A leucine, exposed on a helix among charged and polar neighbours, was the most distinctive residue of this site on an OmpA-like domain-containing protein from Burkholderiaceae.

The target sequence, possibly one domain of the protein, was: MRHFLLANLLALSIFASTPLAYACTISTDMADTLPLNATDIPNKARVRIAEMVLEARNWPNVDIRGIVYAGGYVRERNPSDLAYRRAVALKAYLIQLGISEQNIWVDTRTIKYPDIDNDGRPSLNQIAVTLVPICDGGCERLCSDPRVTPTSRALRQGDVRPNPSTEQP

The starting minibinder, 70 residues long, was: MIKTYRYRLKPGSLILSDLPNGGTLIVVVSPDPNKATVLIQSKKGRPKFDFDVELLDDGDKIVDVEVDLN

Backbone model:
Amino acid sequence: MRHFLLANLLALSIFASTPLAYACTISTDMADTLPLNATDIPNKARVRIAEMVLEARNWPNVDIRGIVYAGGYVRERNPSDLAYRRAVALKAYLIQLGISEQNIWVDTRTIKYPDIDNDGRPSLNQIAVTLVPICDGGCERLCSDPRVTPTSRALRQGDVRPNPSTEQP
Amino acid sequence: MIKTYRYRLKPGSLILSDLPNGGTLIVVVSPDPNKATVLIQSKKGRPKFDFDVELLDDGDKIVDVEVDLN
């Protein structure tokens, strides 16, 4: 009787004692609102994107994926043309910063309504850039590297923790 | 050891340069049109500085950058 119960308790203990590894998201992002009908990248945005590329170059042993988001607002002149021209300007700038053209994705859109930012104010965000690592077999190795600051971490299995979003800048 | 580098920016361009200490330097246009922003990546961090731009007759801009290579 006792040995049978002890054997069952040992099996349950072994099964419950194996925590899973962390998973994470690695990216760096920006968005900016342009004056109506403008296609030039503002100097503030040019500096921010350069900072992001330097951050991404610290990701060890991976290539960088650039994702260009560009939009034309419906109340702008020829929104589809503006979105295209903004995308071309952003892609050309990423290439100048050393991102391989083959690693740049472009996504254009027509903006019907302003977004609402965290302050509750309307924002068009006609341009945005996201940089992410290109990882073979997933980015788990980067998630554990002390040179890398992840954007988010998943909770460990079996733990209840505060949301890690407090680590974001 | 502080070293001064002189960079010449063509209109619409930037400078991307490797430093002797293994760091990386980028020179871009500042939000102030009469300045250039210099971004440095090194073991000490990623500082950002604004420097005055000297405008040449051909439209090129000159910036002198002081870099601590230690």
């Amino acid at each position: 009787m006792r040995h049978f119960l002890l054997a069952n308790l040992l099996a349950l203990s072994i099964f419950a004692s194996t925590p899973l590894a962390y998973a994470c998201t690695i990216s760096t992002d920006m968005a900016d609102t342009l004056p109506l009908n403008a296609t030039d990248i503002p100097n503030k945005a040019r500096v921010r994107i350069a900072e992001m590329v330097l951050e991404a170059r610290n990701w060890p042993n991976v290539d960088i994926r650039g994702i260009v988001y560009a939009g034309g607002y419906v109340r702008e002149r020829n929104p589809s043309d503006l979105a295209y021209r903004r995308a071309v300007a952003l892609k050309a700038y990423l290439i100048q910063l050393g991102i391989s053209e083959q690693n740049i994705w472009v996504d254009t859109r027509t903006i019907k309504y302003p977004d609402i930012d965290n302050d509750g104010r309307p924002s068009l965000n006609q341009i945005a850039v996201t940089l992410v690592p290109i990882c073979d077999g997933g980015c788990e190795r980067l998630c554990s590297d002390p040179r890398v600051t992840p954007t988010s971490r998943a909770l460990r299995q079996g733990d209840v923790r505060p949301n890690p979003s407090t680590e974001q800048p | 050891m502080i070293k001064t580098y002189r960079y010449r920016l063509k209109p619409g361009s930037l400078i991307l340069s490797d430093l002797p200490n293994g760091g990386t330097l980028i020179v871009v246009v500042s939000p102030d049109p009469n300045k250039a922003t210099v971004l440095i990546q090194s073991k000490k961090g990623r500082p950002k500085f604004d420097f005055d731009v000297e405008l040449l007759d051909d439209g090129d801009k000159i910036v002198d950058v002081e870099v601590d290579l230690n």

All structures were computed, and each effect described rests on a prediction of the interface rather than a measurement.

That leucine, target Leu54, lay against binder Thr24, Ile26, Gln41 and Arg46. The binder's strands also covered target Val47, Ala50 and Leu97, and a loop reached target Asn43. Each design was compared with the working design, meaning the best so far, initially the starting sequence.

R46L replaced a binder loop arginine that rested against target Leu54 and Glu55. With this substitution engineered in, the target was predicted to find the binder a looser partner. No reliable pose emerged. Leucine could still offer a nonpolar surface to Leu54, but may have lacked the reach and charged tip that suited the acidic residues nearby.

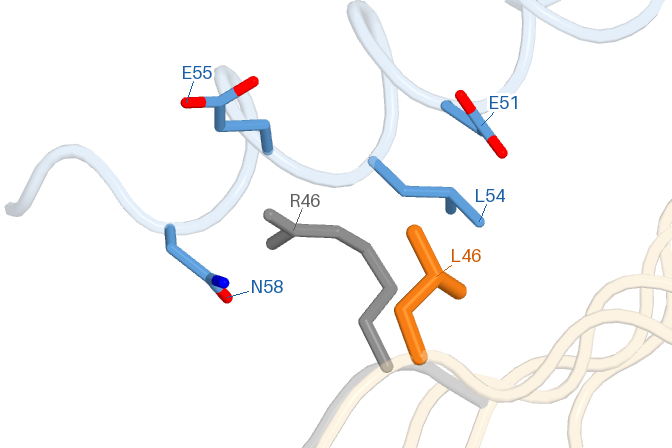
Binder R46L is shown with the old side chain gray, the new one orange, and target Glu51, Leu54, Glu55 and Asn58 blue. In every panel, a dashed line is a polar contact in that particular model; the text follows the consensus of the predictions, so the two can differ.

T24E put glutamate on the binder's third strand, where threonine touched target Leu54. The sequence containing it was predicted to bind more loosely, and its placement was uncertain. Threonine suits a strand and offers a methyl group to a neighbouring leucine, so a long, charged side chain was plausibly a poorer fit.

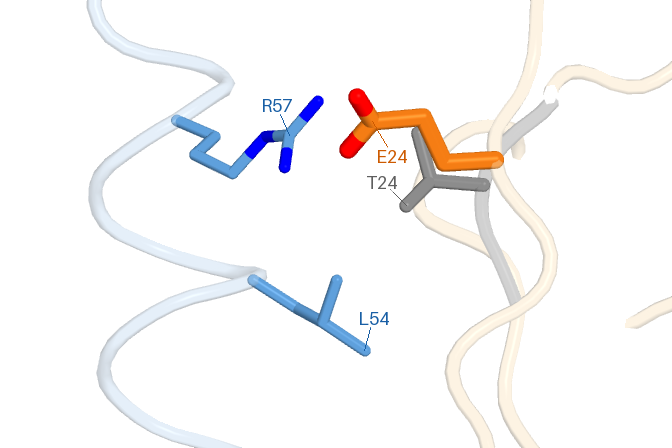
T24E is overlaid on the earlier pose beside target Leu54 and Arg57.

S30Q lengthened a binder loop serine that made a backbone hydrogen bond to target Asn43. The variant probably bound worse, according to the prediction. Its contacts could not be assigned, but the larger side chain may have disturbed the loop shape behind that bond.

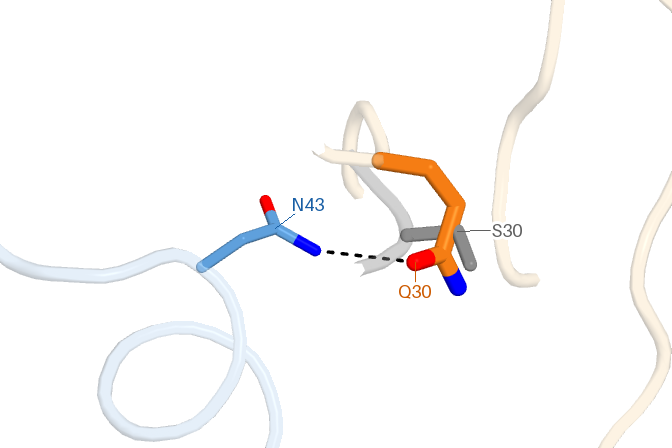
S30Q appears next to target Asn43.

S30D placed a shorter, acidic residue at the same serine beside target Asn43. Once it was introduced, the binder became a looser predicted partner, with no dependable pose. Since both glutamine and aspartate fell short, serine's small size may have mattered in this loop.

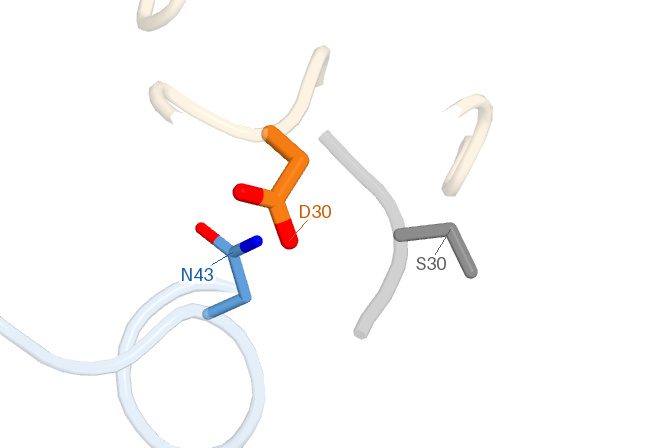
S30D is laid onto the earlier pose near target Asn43.

G12L added a side chain at a binder loop glycine that only grazed target Gln96. The sequence containing it bound with about unchanged tightness in the prediction. Leu12 made a backbone hydrogen bond to target Arg46, but the contacts did not explain why this brought no benefit. The substitution was not carried forward.

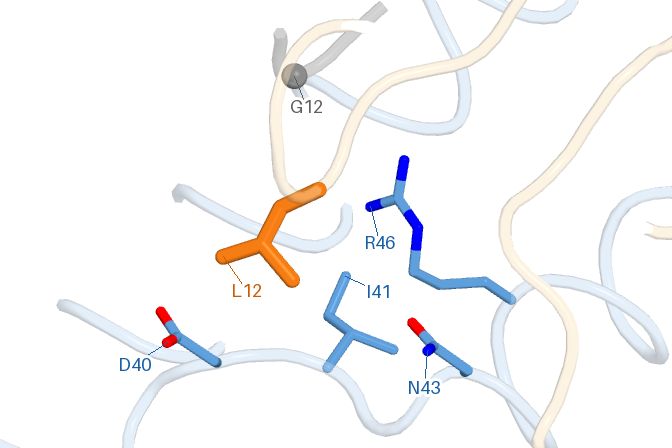
G12L is drawn with target Asp40, Ile41, Asn43 and Arg46.

K48A removed the binder loop lysine that formed a salt bridge with target Glu51. This variant was expected to bind worse. Although it could not be placed reliably, the lost charge pair was the simplest explanation, since alanine has neither the length nor the charge to engage a glutamate.

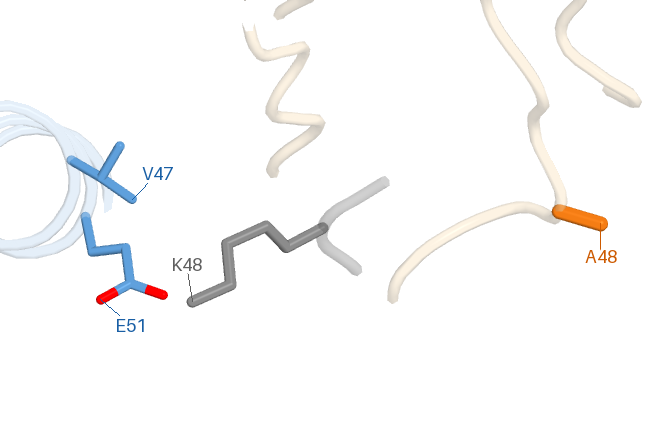
K48A is superimposed on the earlier pose with target Val47 and Glu51.

L39R put arginine on the binder's fourth strand, where leucine lay against target Ala50 and Glu51. With arginine there, the target was predicted to hold the binder more loosely. The geometry was unresolved. Any attraction to Glu51 apparently failed to make up for losing a compact, nonpolar cover over Ala50.

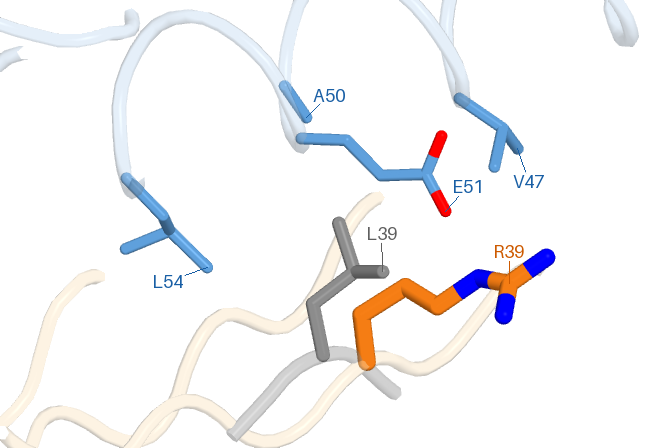
L39R is set on the earlier pose against target Val47, Ala50, Glu51 and Leu54.

L39N exchanged the same leucine, over target Ala50 and Glu51, for a small amide. The resulting sequence was computed to bind more loosely and gave no trustworthy pose. A long charged residue and a short neutral one had both lost ground, suggesting that the position depended on hydrophobic character.

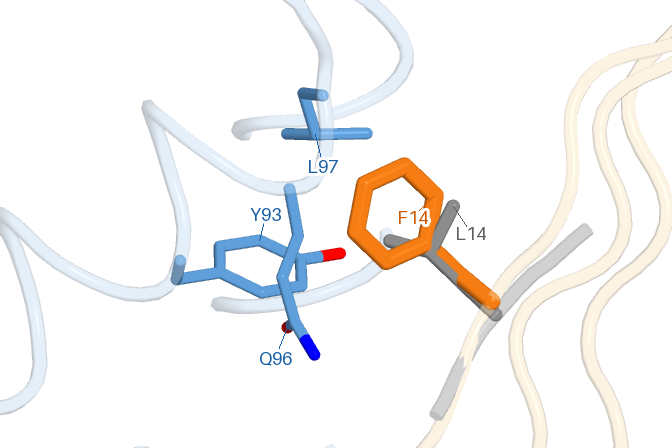
L39N is overlaid on the earlier pose with target Val47, Ala50, Glu51 and Leu54.

L14F introduced an aromatic ring on the binder's second strand, where leucine met target Tyr93, Gln96 and Leu97. The variant probably bound worse, as modelled. No convincing arrangement was found, and the rigid ring may have been too bulky to sit against this target helix.

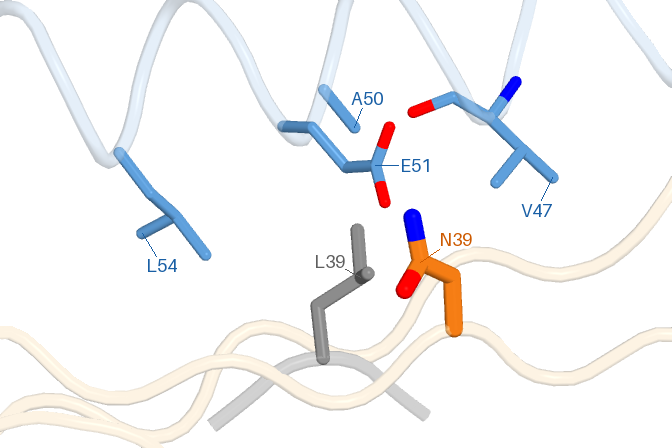
L14F is laid onto the earlier pose beside target Tyr93, Gln96 and Leu97.

D18I replaced the aspartate on the binder's second strand that paired with target Arg57. Building in isoleucine made the binder a looser partner in the prediction. Its position on the target was uncertain. Isoleucine generally suits strands, but here it removed a salt bridge and presumably left the arginine without a countercharge.

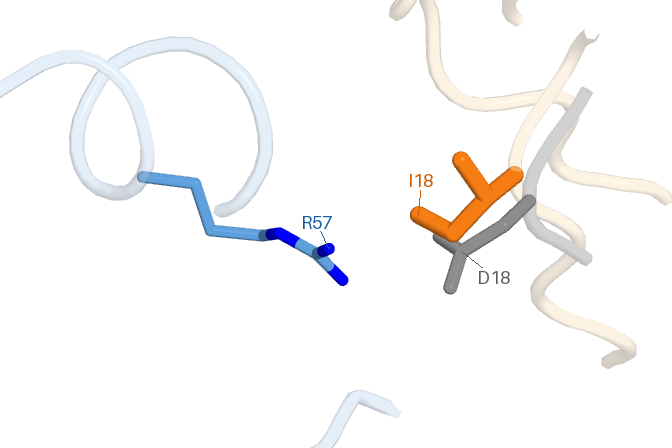
D18I is superimposed on the earlier pose near target Arg57.

V28Y enlarged a valine on the binder's third strand that contacted target Val47. The sequence carrying tyrosine was predicted to bind more loosely. No new contacts could be trusted, though a large ring could plausibly have held the strand away from the target helix.

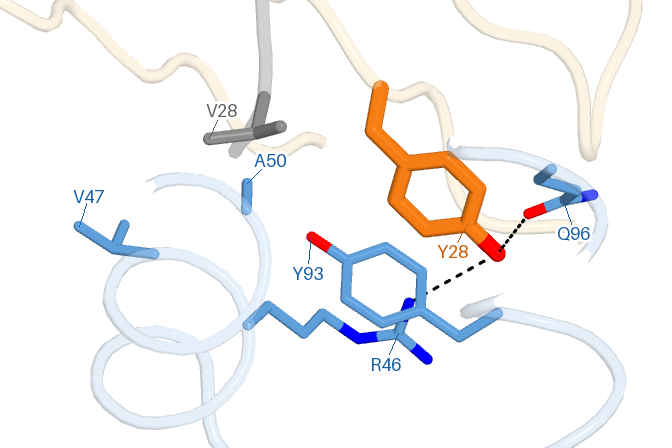
V28Y appears among target Arg46, Val47, Ala50, Tyr93 and Gln96.

R46K exchanged one positive residue for another at binder Arg46, beside target Leu54 and Glu55. The lysine variant was expected to bind worse, and it lacked a settled pose. Taken with R46L, this suggested that neither charge nor nonpolar surface alone replaced arginine's long side chain and flat guanidinium group. The starting sequence remained the working design.

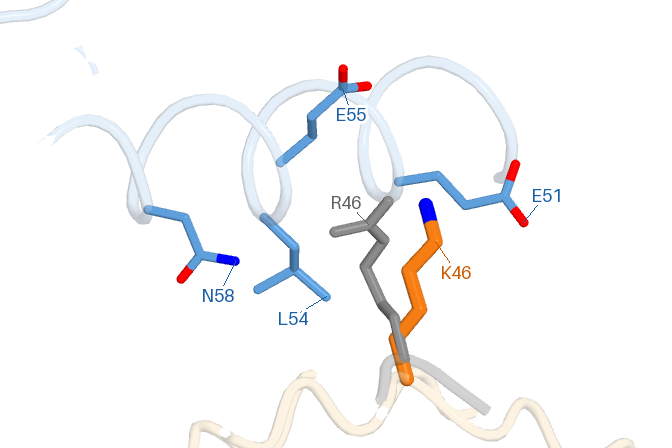
Binder R46K is set on the earlier pose with target Glu51, Leu54, Glu55 and Asn58.

V29D put aspartate in place of a binder loop valine that leaned on target Asn43. With this substitution, the target was predicted to find the binder a tighter partner, and it became the working design. Asp29 made a backbone hydrogen bond to Asn43, while binder Ser30 lost its own and binder Pro31 came against that asparagine. Because the new bond involved the backbone, aspartate may have helped by favoring a different loop shape, as it tolerates turns better than branched valine does.

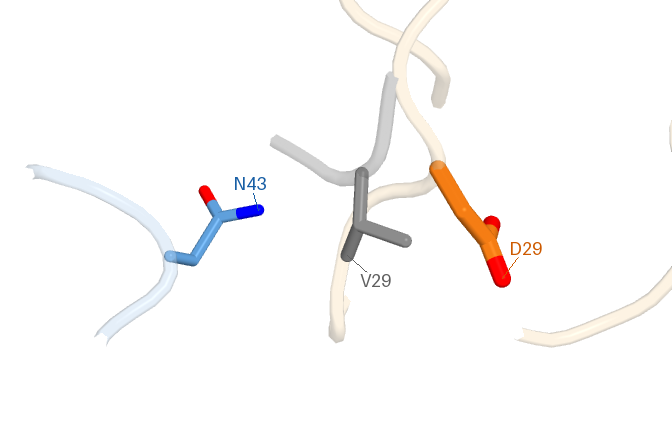
V29D is drawn beside target Asn43.

Q41T shortened a glutamine on the binder's fourth strand, which rested on target Leu54 in the working design. The sequence containing it was predicted to bind far more loosely and could not be placed with confidence. Threonine was probably too short to lie across Leu54 or to reach target Asn58, a hydrogen-bond partner of this glutamine in the starting design.

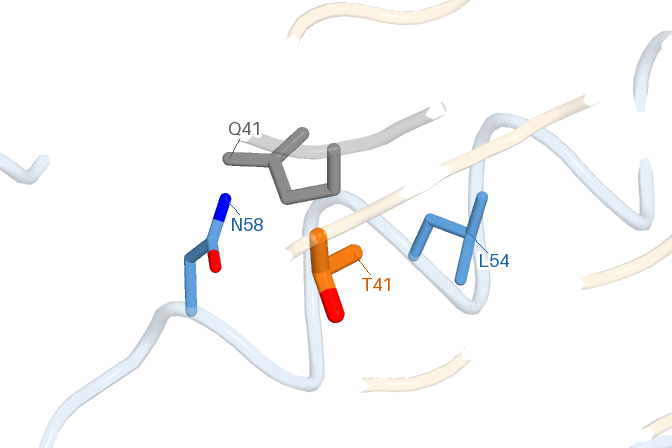
Q41T is shown with target Leu54 and Asn58.

T24E was tried again, now alongside Asp29, with binder Thr24 still touching target Leu54. The variant was computed to bind far worse than the working design. Again no reliable pose emerged. A loss in both backgrounds supported the inference that this spot suited a compact side chain better than a flexible acid.

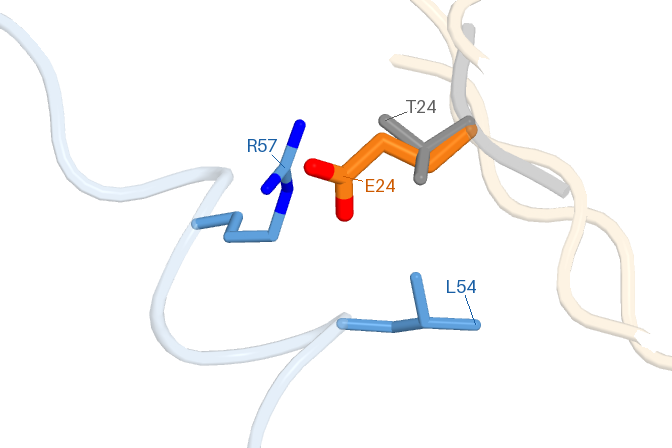
T24E is laid onto the earlier pose next to target Leu54 and Arg57.

P31D replaced the binder loop proline that now lay against target Asn43. Adding this aspartate gave the target a tighter predicted partner, and the substitution joined V29D in the working design. Asp31 touched Asn43 just as proline had, so the contacts did not explain the gain. A freer backbone, or more negative charge near target Lys44 and Arg46, may have contributed.

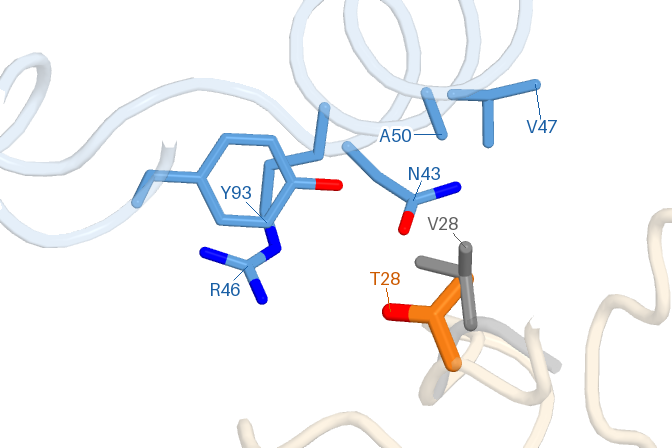
V28T is drawn among target Asn43, Arg46, Val47, Ala50 and Tyr93.



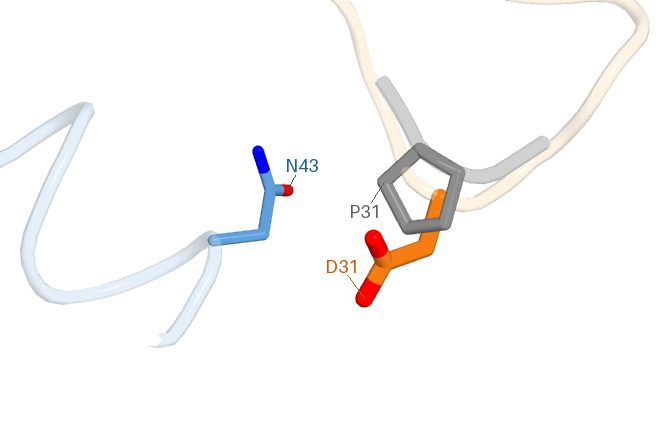
P31D appears beside target Asn43.

Just before P31D, when the working design carried only V29D, V28T had swapped a methyl for a hydroxyl on the binder valine that lightly brushed target Asn43, Arg46, Val47, Ala50 and Tyr93. That sequence was predicted to bind far more loosely, gave no dependable pose and was set aside. Such light contacts did not explain so large a loss, although together with V28Y it suggested a need for a side chain both small and nonpolar.

L14A, made on the working design with both new aspartates, trimmed the binder leucine that met target Tyr93, Gln96 and Leu97. The variant was predicted to bind far better and was kept. The binder shifted on the target, with Ala14 resting on Tyr93 and making a backbone hydrogen bond to Gln96. Elsewhere, binder Leu16 came against target Arg57, and binder Asp31 formed a salt bridge with target Arg46. Removing bulk probably let the strand settle closer to the helix, a reading consistent with the loss seen for phenylalanine.

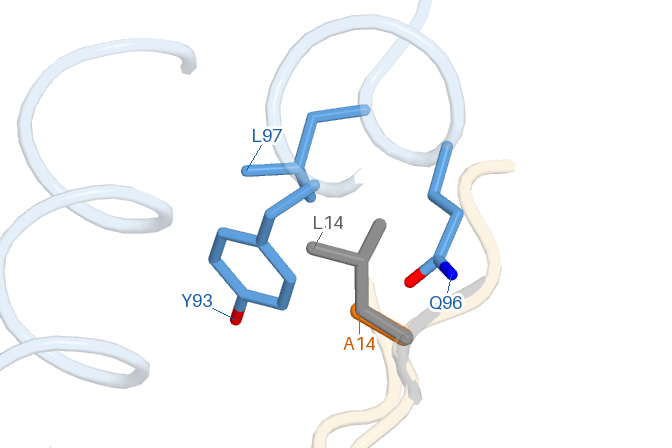
L14A is shown with target Tyr93, Gln96 and Leu97, the old binder laid onto the new pose.

The best design overall combined L14A, V29D and P31D. It ranked far above the start, had a confidently predicted interface, and read: MIKTYRYRLKPGSAILSDLPNGGTLIVVDSDDPNKATVLIQSKKGRPKFDFDVELLDDGDKIVDVEVDLN

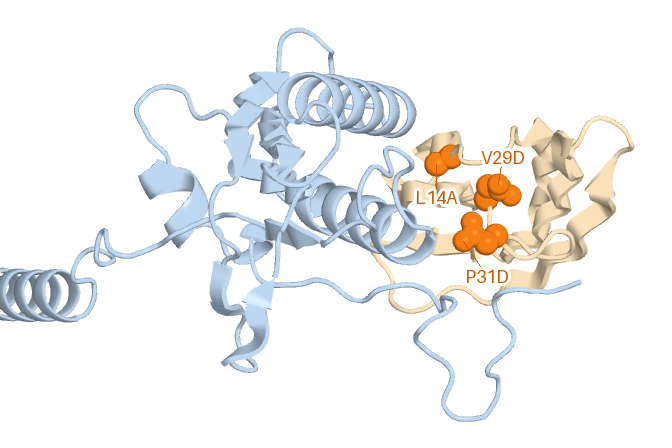
The whole final complex shows the target in pale blue, the binder in pale orange, and the side chains that differ from the start as orange spheres.

The predictions favored a nonpolar centre built from side chains of modest size. Binder Ile26 covered target Ala50, Leu54 and Leu97, binder Leu39 lay over target Ala50, Glu51 and Leu54, and binder Val28 and Thr37 met target Arg46 and Val47, respectively. Ile26 and Thr37 were never varied, so their roles rested on the modelled contacts alone. Binder position 14 did best with a very small residue facing target Tyr93 and Gln96.

Around that centre, the predictions favored matched polar groups. At one end, binder Asp18 paired with target Arg57, which also touched binder Leu16 and hydrogen-bonded to binder Thr24, while the long amide of binder Gln41 reached target Asn58 and the backbone of Leu54. At the other, aspartates at binder positions 29 and 31 engaged target Asn43 and Arg46. Binder Arg46 and Lys48 were worth retaining in the starting pose, although neither was part of the final interface.

The changes to avoid, by these predictions, were aromatic bulk at binder positions 14 and 28, polar residues at 28 and 39, glutamate at 24, a larger residue at 30, a shorter one at 41, and loss of the acid at 18.